The target is a putative transcriptional regulator from Pseudomonadota.

Target sequence: MTTLADVADLLRSVRREAGLSQEALAQRAGVSRTTVARMETLAKGDMSVSVLLRLLETAGYDLKPVKQGYVRTVEDILAEQRRGDGP

Starting binder, a nanobody numbered sequentially along its chain: QVQLVESGGGLVQPGGSLRLSCAASGRLADLLVLFVLAWFRQAPGQGLEAVATIDPFGRPTLYADSVKGRFTISRDNSKNTLYLQMNSLRAEDTAVYYCAAVHAFRPGVMYWGQGTLVTVSS

Co-folded model of the target and the binder:
């Protein structure tokens, strides 16, 4: 279901959400900028889980297994709506 | 500034079809892969009803029982756009349709469009 290409897209997005350039993320995570760039553009190949964890942690995220098929439910969305703004 | 804009609503006869689009812009568009996307609708005098939801990677995750087999949700992350293909329309589908983006990982972060009116009438 989730592919390595999906993970690369997520990594780029969480970095951008944190307001970090590839260089800034790399510096804070202790990897090269080239490593970040290659992981974010991965359409094929492999990626290091240890590097992924360092990059995610630096961007304020964690890595957790979830049971396949788990998704946010309508009840979850509506509960969040009651706390926030709707149309 | 509005970051989700619906289009494609209008008047259609029963049995007809419409395709709704919802375009994301700005910071939301840049981060859209972090969001579950959804269509909600509100018929006159009714509350909001969830119509369909789709996960960040393009897998539909919910259809209301009343629309199953007739409506198809899809998303194109490269165009930052959410779609709802509505076939075999019925009078009961008349509503204002709203696009929503809900952060998949951060509770309480969500965005709404302004809505687009769909009227199914002979």

All structures and binding outcomes here are computed, not measured, and reflect how a structure prediction model rates each mutant's interface.

## Mutant 1

Consider changing the binder's Asp30 to Lys and Leu62 to Thr. Does this raise, lower, or preserve binding to the target?

Prediction: Preserves it. In CDR1, Lys30 gives up a salt bridge to target Arg16, and in CDR2, Thr62 only grazes target Val74, where leucine packs. Neither original contact seems essential here. Only improvements carry forward, so the start remains the best design so far.

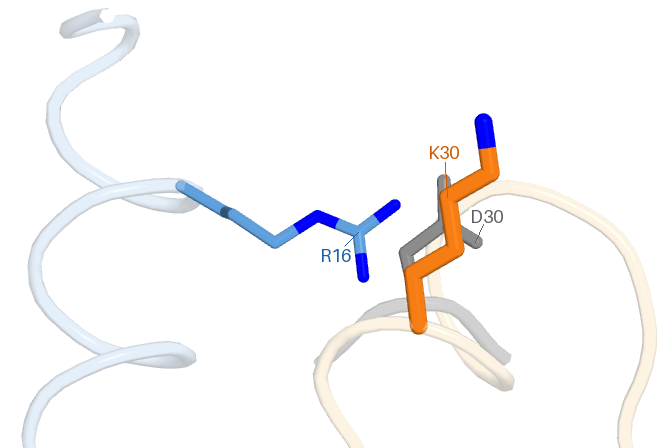
Asp30 to Lys beside target Arg16, with the old side chain gray, the new one orange and the target blue. The close-ups each come from a single predicted structure, whose polar contacts are dashed; a bond that most other predictions lack is treated as absent in the text.

## Mutant 2

Does changing Phe57 to Leu make this a better or a worse binder?

Prediction: A worse binder. The CDR2 phenylalanine rests against Asp6 and Leu10 on a target helix. Leucine cannot be placed reliably, so the lost ring packing is only a plausible cause.

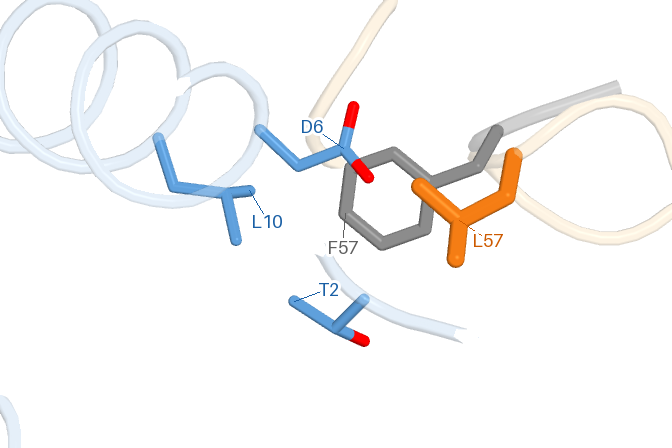
Phe57 to Leu, with target Thr2, Asp6 and Leu10.

## Mutant 3

Does changing Val33 to Thr strengthen the nanobody's binding?

Prediction: No, binding stays about the same. This CDR1 valine packs against target Asp9 and Leu10, whereas the similarly sized threonine hydrogen bonds to target Ser13. The new bond may offset the lost packing.

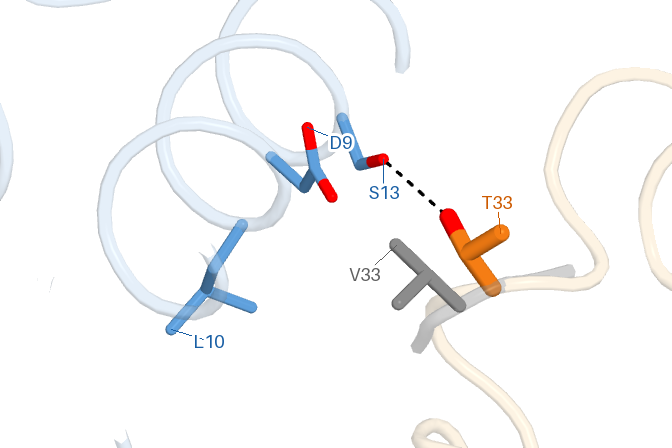
Val33 to Thr, with target Asp9, Leu10 and Ser13.

## Mutant 4

Do Leu31 to Tyr and Val102 to Ile in the binder strengthen or weaken the complex?

Prediction: They strengthen it, and both carry forward. In CDR1, position 31 shifts its packing from target Arg16 and Glu17 to Ser13 and Glu17. In CDR3, position 102 keeps target Ile77 but loosens from Arg72. Elsewhere, binder Arg27 gains a hydrogen bond to the backbone of target Arg16, and binder His103 settles against target Tyr61. Neither change can be credited alone.

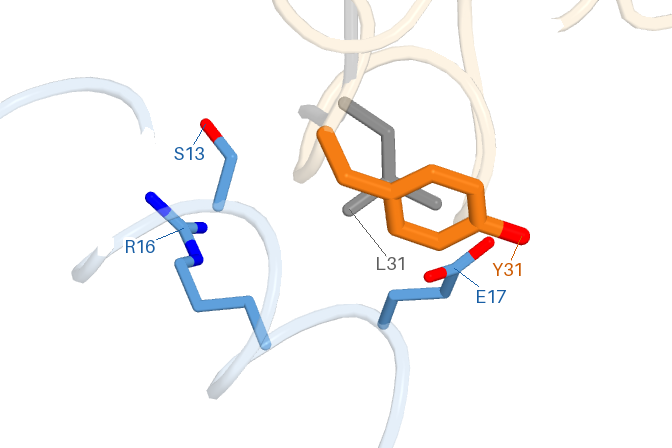
Leu31 to Tyr, with target Ser13, Arg16 and Glu17.

## Mutant 5

Consider Arg59 to Met with Thr61 to Leu, both in CDR2. Do they raise, lower, or preserve binding relative to the best design so far?

Prediction: They lower it. Neither residue at 59 holds a steady contact here, and Leu61 packs against target Val71, which threonine only brushes. These contacts do not explain the decline.

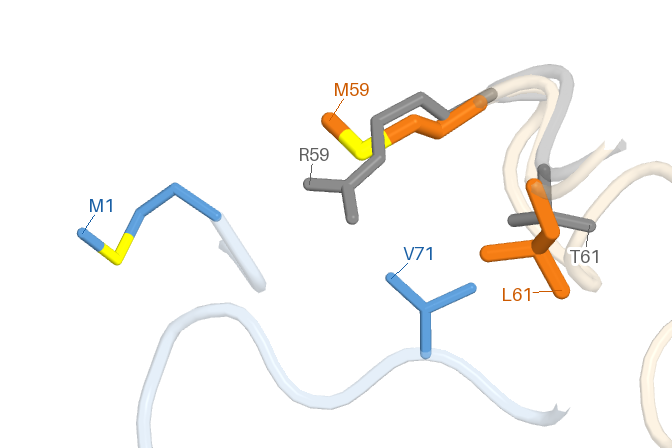
Thr61 to Leu and Arg59 to Met, with target Met1 and Val71.

## Mutant 6

Would you expect Ala104 to Pro and Met110 to Val, both in CDR3, to give a better or a worse binder?

Prediction: A far worse binder. Ala104 lightly touches target Arg72, and Met110 lies against target Glu80 and Gln81. Both replacements have uncertain positions. Proline could distort the loop, or valine could lack methionine's reach.

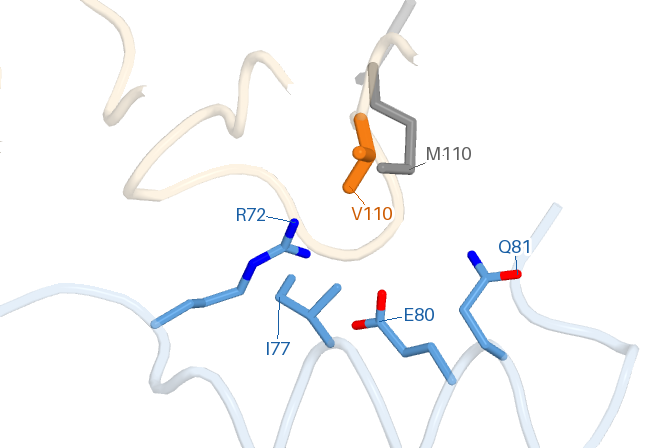
Met110 to Val, with target Arg72, Ile77, Glu80 and Gln81.

## Mutant 7

Does Arg27 to Trp in CDR1 strengthen binding?

Prediction: No, binding gets much weaker. Arginine hydrogen bonds to the backbone of target Arg16 and Glu17, near a helix end. Tryptophan has no reliable placement, and its rigid ring with a single donor probably cannot reproduce those bonds.

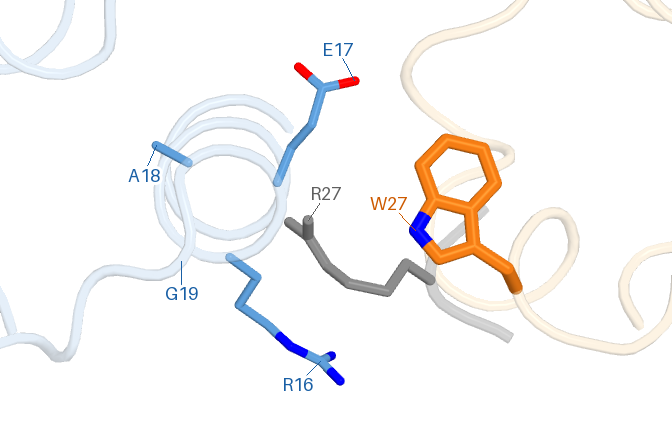
Arg27 to Trp, with target Arg16, Glu17, Ala18 and Gly19.

## Mutant 8

Does Val33 to Leu in CDR1 strengthen or weaken the complex?

Prediction: Strengthens it, and the change is kept. In the best design so far, valine only skims target Asp9, Leu10 and Ser13. Leucine packs against Asp9 and Leu10, suggesting that extra nonpolar reach supplies something threonine's hydroxyl does not.

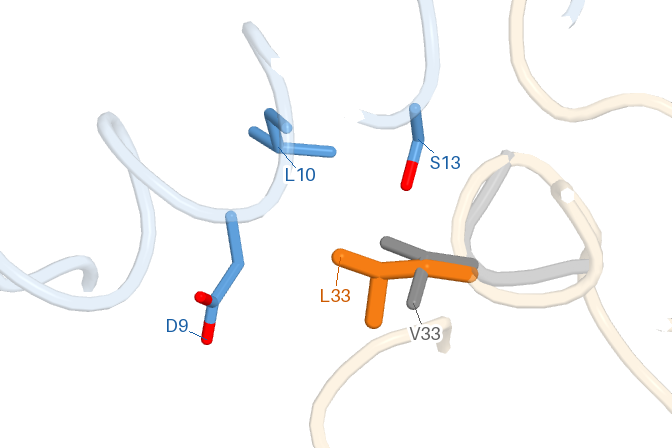
Val33 to Leu, with target Asp9, Leu10 and Ser13.

## Mutant 9

Consider Phe57 to Ala in CDR2. Does it raise, lower, or preserve binding?

Prediction: Lowers it. Alanine loses the ring's contacts with target Asp6 and Leu10, presumably because a methyl group cannot span the gap. Binder Trp112 also loses its packing against target Gly86 and its hydrogen bond to the Asp85 backbone.

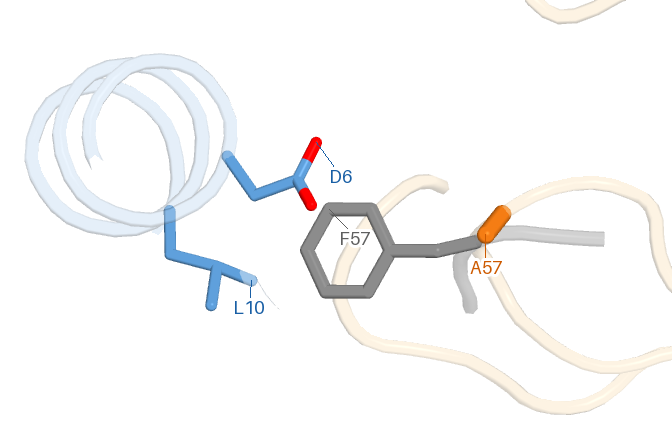
Phe57 to Ala, with target Asp6 and Leu10.

## Mutant 10

Does Ala104 to Arg in CDR3 make a better or a worse binder?

Prediction: A worse binder. Alanine grazes target Arg72, and the much longer arginine adds only a faint touch on target Leu10. Meanwhile, binder Leu33 loses its packing against Leu10, so the added bulk may disturb a useful contact.

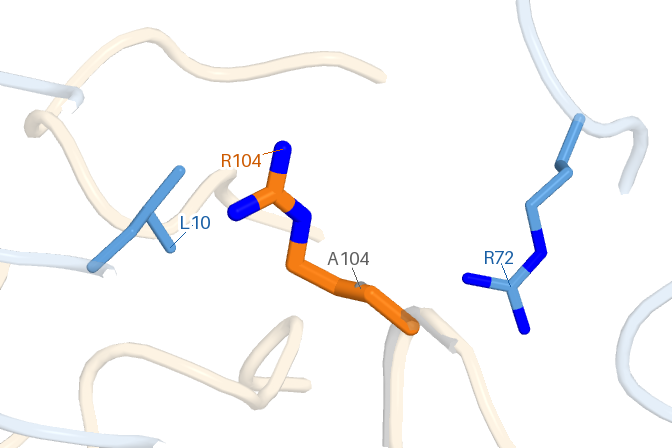
Ala104 to Arg, with target Leu10 and Arg72.

## Mutant 11

Does His103 to Asn in CDR3 strengthen binding?

Prediction: No, binding gets much weaker. Histidine hydrogen bonds to target Glu17 and Tyr61 and also packs against that tyrosine. Asparagine keeps only the Glu17 bond, which suggests that engaging Tyr61 matters. Binder Ala50 and Met110 also lose their packing against target Val74 and Gln81, respectively.

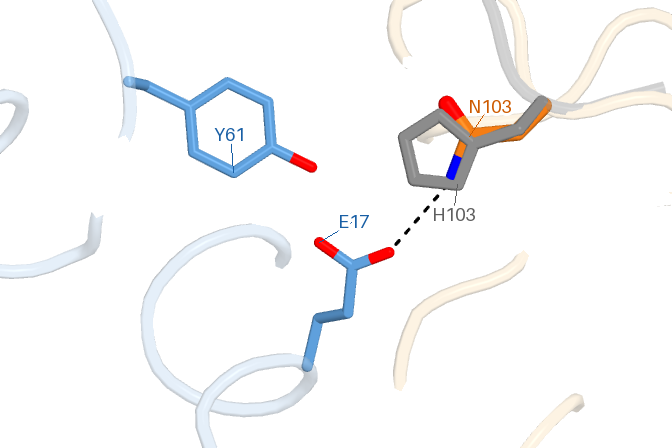
His103 to Asn, with target Glu17 and Tyr61.

## Mutant 12

Do Tyr31 to Arg and Leu62 to Phe in the binder strengthen or weaken the complex?

Prediction: They weaken it greatly. Tyr31 sits against target Ser13 and Glu17, and Leu62 against target Val74. The model is unsure where either replacement lies, so the contacts cannot show which does the damage.

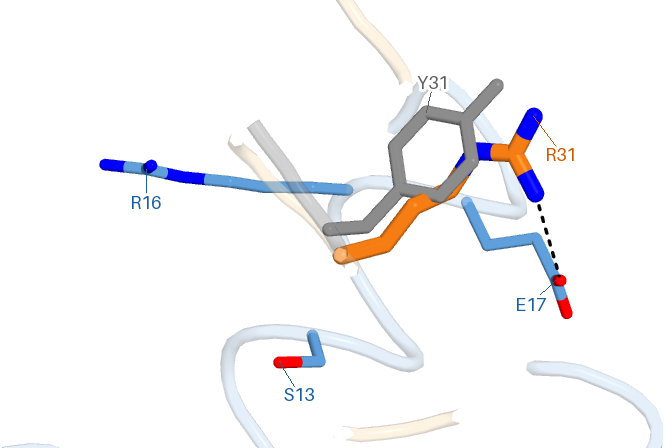
Tyr31 to Arg, with target Ser13, Arg16 and Glu17.

## Mutant 13

Consider changing the binder's Tyr31 to His and Phe57 to Ser. Does this raise, lower, or preserve binding?

Prediction: Lowers it sharply. His31 retains the packing against target Ser13 and Glu17, but Ser57 lets go of target Asp6 and Leu10. Hydrogen bonds from binder Arg27 and Trp112 to the target backbone at Arg16 and Asp85 also disappear. Losing Phe57 probably contributes, as in the single mutants, though His31 may share the blame.

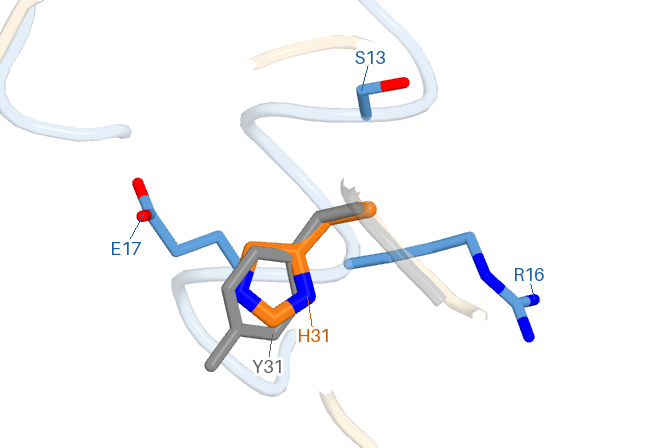
Tyr31 to His, with target Ser13, Arg16 and Glu17.

## Mutant 14

Would you expect Pro60 to Tyr in CDR2 to give a better or a worse binder?

Prediction: A better binder, which becomes the best design so far. Proline makes no steady contact, and tyrosine only brushes target Met1 and Val71. However, binder Arg59 gains a salt bridge to target Asp6 and a hydrogen bond to the Met1 backbone, and binder Thr53 now packs against target Ile77. Replacing the rigid proline may let the loop settle more favorably, outweighing binder Met110's lost packing against target Glu80.

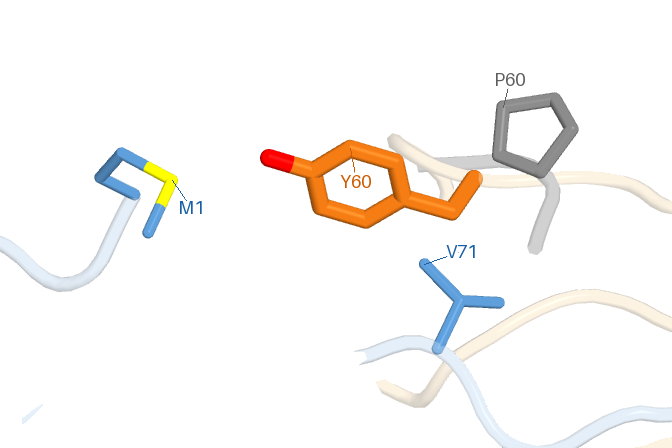
Pro60 to Tyr, with target Met1 and Val71.

## Mutant 15

With Leu33 and Tyr60 now in the binder, does Arg27 to Trp strengthen binding?

Prediction: No, binding gets weaker. The hydrogen bonds to the backbone of target Arg16 and Glu17 vanish, and tryptophan makes no lasting contact in return. Those bonds appear to matter in this background too.

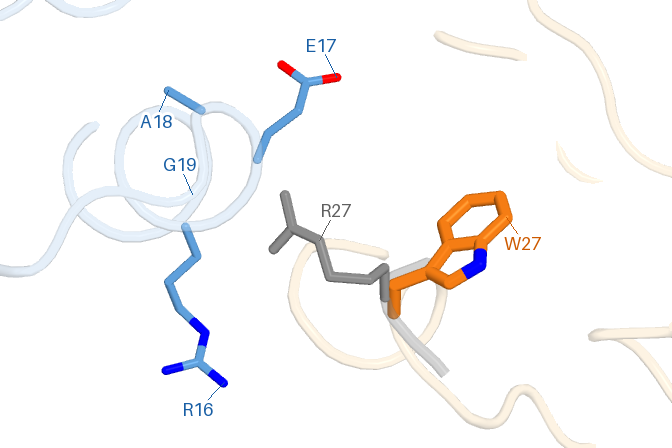
Arg27 to Trp, with target Arg16 through Gly19.

## Mutant 16

Do Phe57 to Tyr and Leu62 to His, both in CDR2, strengthen or weaken the complex?

Prediction: They weaken it. Tyr57 stays against target Asp6 and hydrogen bonds to its backbone, but loses Leu10. Of leucine's target partners Val71, Thr73 and Val74, His62 keeps only Thr73. Binder Leu48 and Thr53 also lose packing against target Pro87 and Ile77. Added polarity at either position may suit these nonpolar patches poorly.

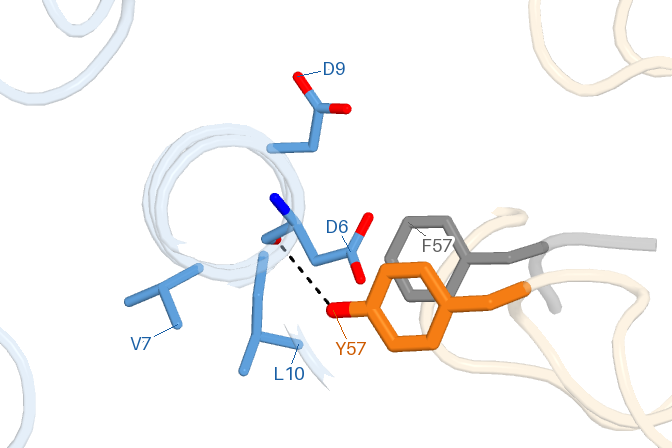
Phe57 to Tyr, with target Asp6, Val7, Asp9 and Leu10.

## Mutant 17

Consider Ile102 to Leu in CDR3. Does it raise, lower, or preserve binding?

Prediction: Preserves it, so Ile102 stays. Isoleucine now only skims target Arg72, Ile77 and Glu80, and leucine skims the latter two. Such loose contact probably does little to distinguish the isomers.

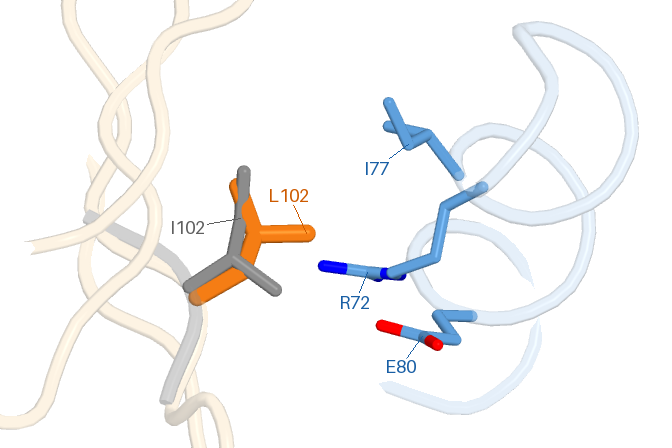
Ile102 to Leu, with target Arg72, Ile77 and Glu80.

## Mutant 18

Does His103 to Glu in CDR3 make a better or a worse binder?

Prediction: A far worse binder. Histidine's bonds to target Glu17 and Tyr61 give way to a negative charge beside Glu17, which likely repels it. Neither position 103 nor binder Phe105 still packs against Tyr61. A new hydrogen bond from the Glu103 backbone to target Arg72 does not compensate.

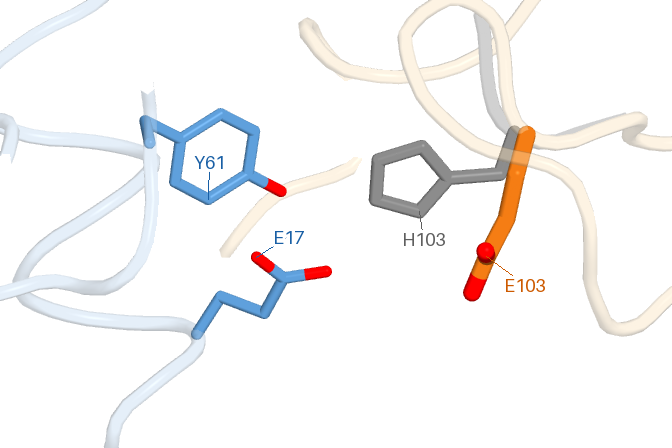
His103 to Glu, with target Glu17 and Tyr61.

## Mutant 19

Does Thr53 to Tyr in CDR2 strengthen binding?

Prediction: No, binding stays about the same, and Thr53 remains. Tyrosine keeps the packing against target Ile77, adds Val71 and hydrogen bonds to the backbone of target Arg72. The contacts do not explain why these additions bring no gain.

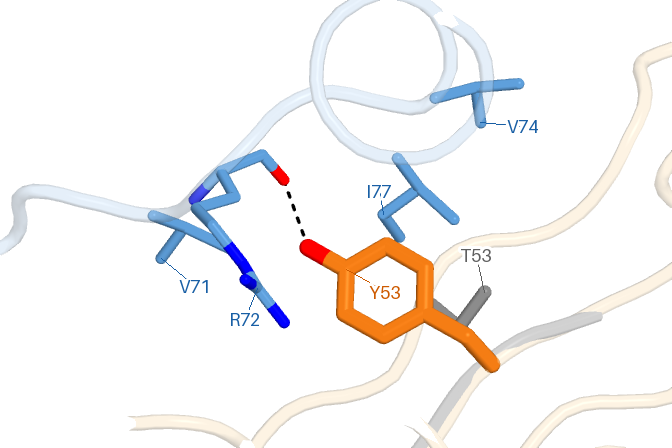
Thr53 to Tyr, with target Val71, Arg72, Val74 and Ile77.

## What the predictions favor

The best design overall is mutant 14, which combines Leu31 to Tyr, Val33 to Leu, Pro60 to Tyr and Val102 to Ile. Its interface is modelled confidently, and its predicted binding is far better than the start's.

Final sequence: QVQLVESGGGLVQPGGSLRLSCAASGRLADYLLLFVLAWFRQAPGQGLEAVATIDPFGRYTLYADSVKGRFTISRDNSKNTLYLQMNSLRAEDTAVYYCAAIHAFRPGVMYWGQGTLVTVSS

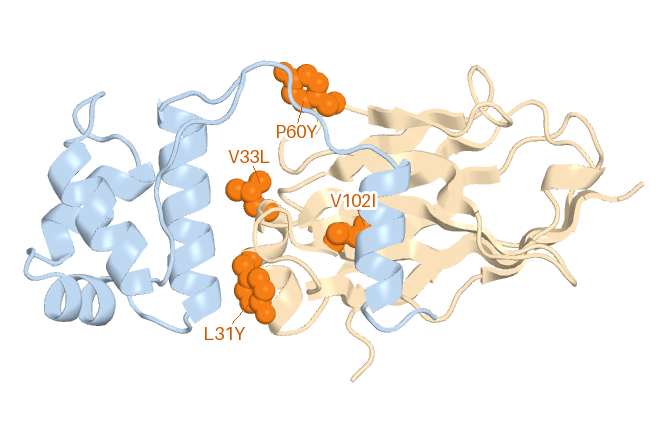
The final complex, with the target pale blue, the binder pale orange and the side chains that differ from the start as orange spheres.

Around target Glu17, the predictions favor well-placed polar groups: binder His103 bridging to target Tyr61, and binder Arg27 bonding to the target backbone. Binder Arg106 adds a salt bridge there, though no mutant tests it.

Along the same target helix, they favor sizeable packing residues on the binder: Phe57 and Leu33 against target Leu10, and Tyr31 against target Ser13 and Glu17, although its gain is seen only alongside Ile102. Tyr60 seems to help CDR2 indirectly. Toward the target's far end, binder Leu62, Met110 and framework residues such as Phe40 and Trp112 supply nonpolar packing, none of it tested in isolation.

The predictions argue against replacing the binder's Arg27 or His103, shrinking Phe57, putting arginine at 104, or bringing a negative charge near target Glu17. Binder positions 53 and 102 tolerate the alternatives tried, and extra contacts alone do not guarantee better predicted binding.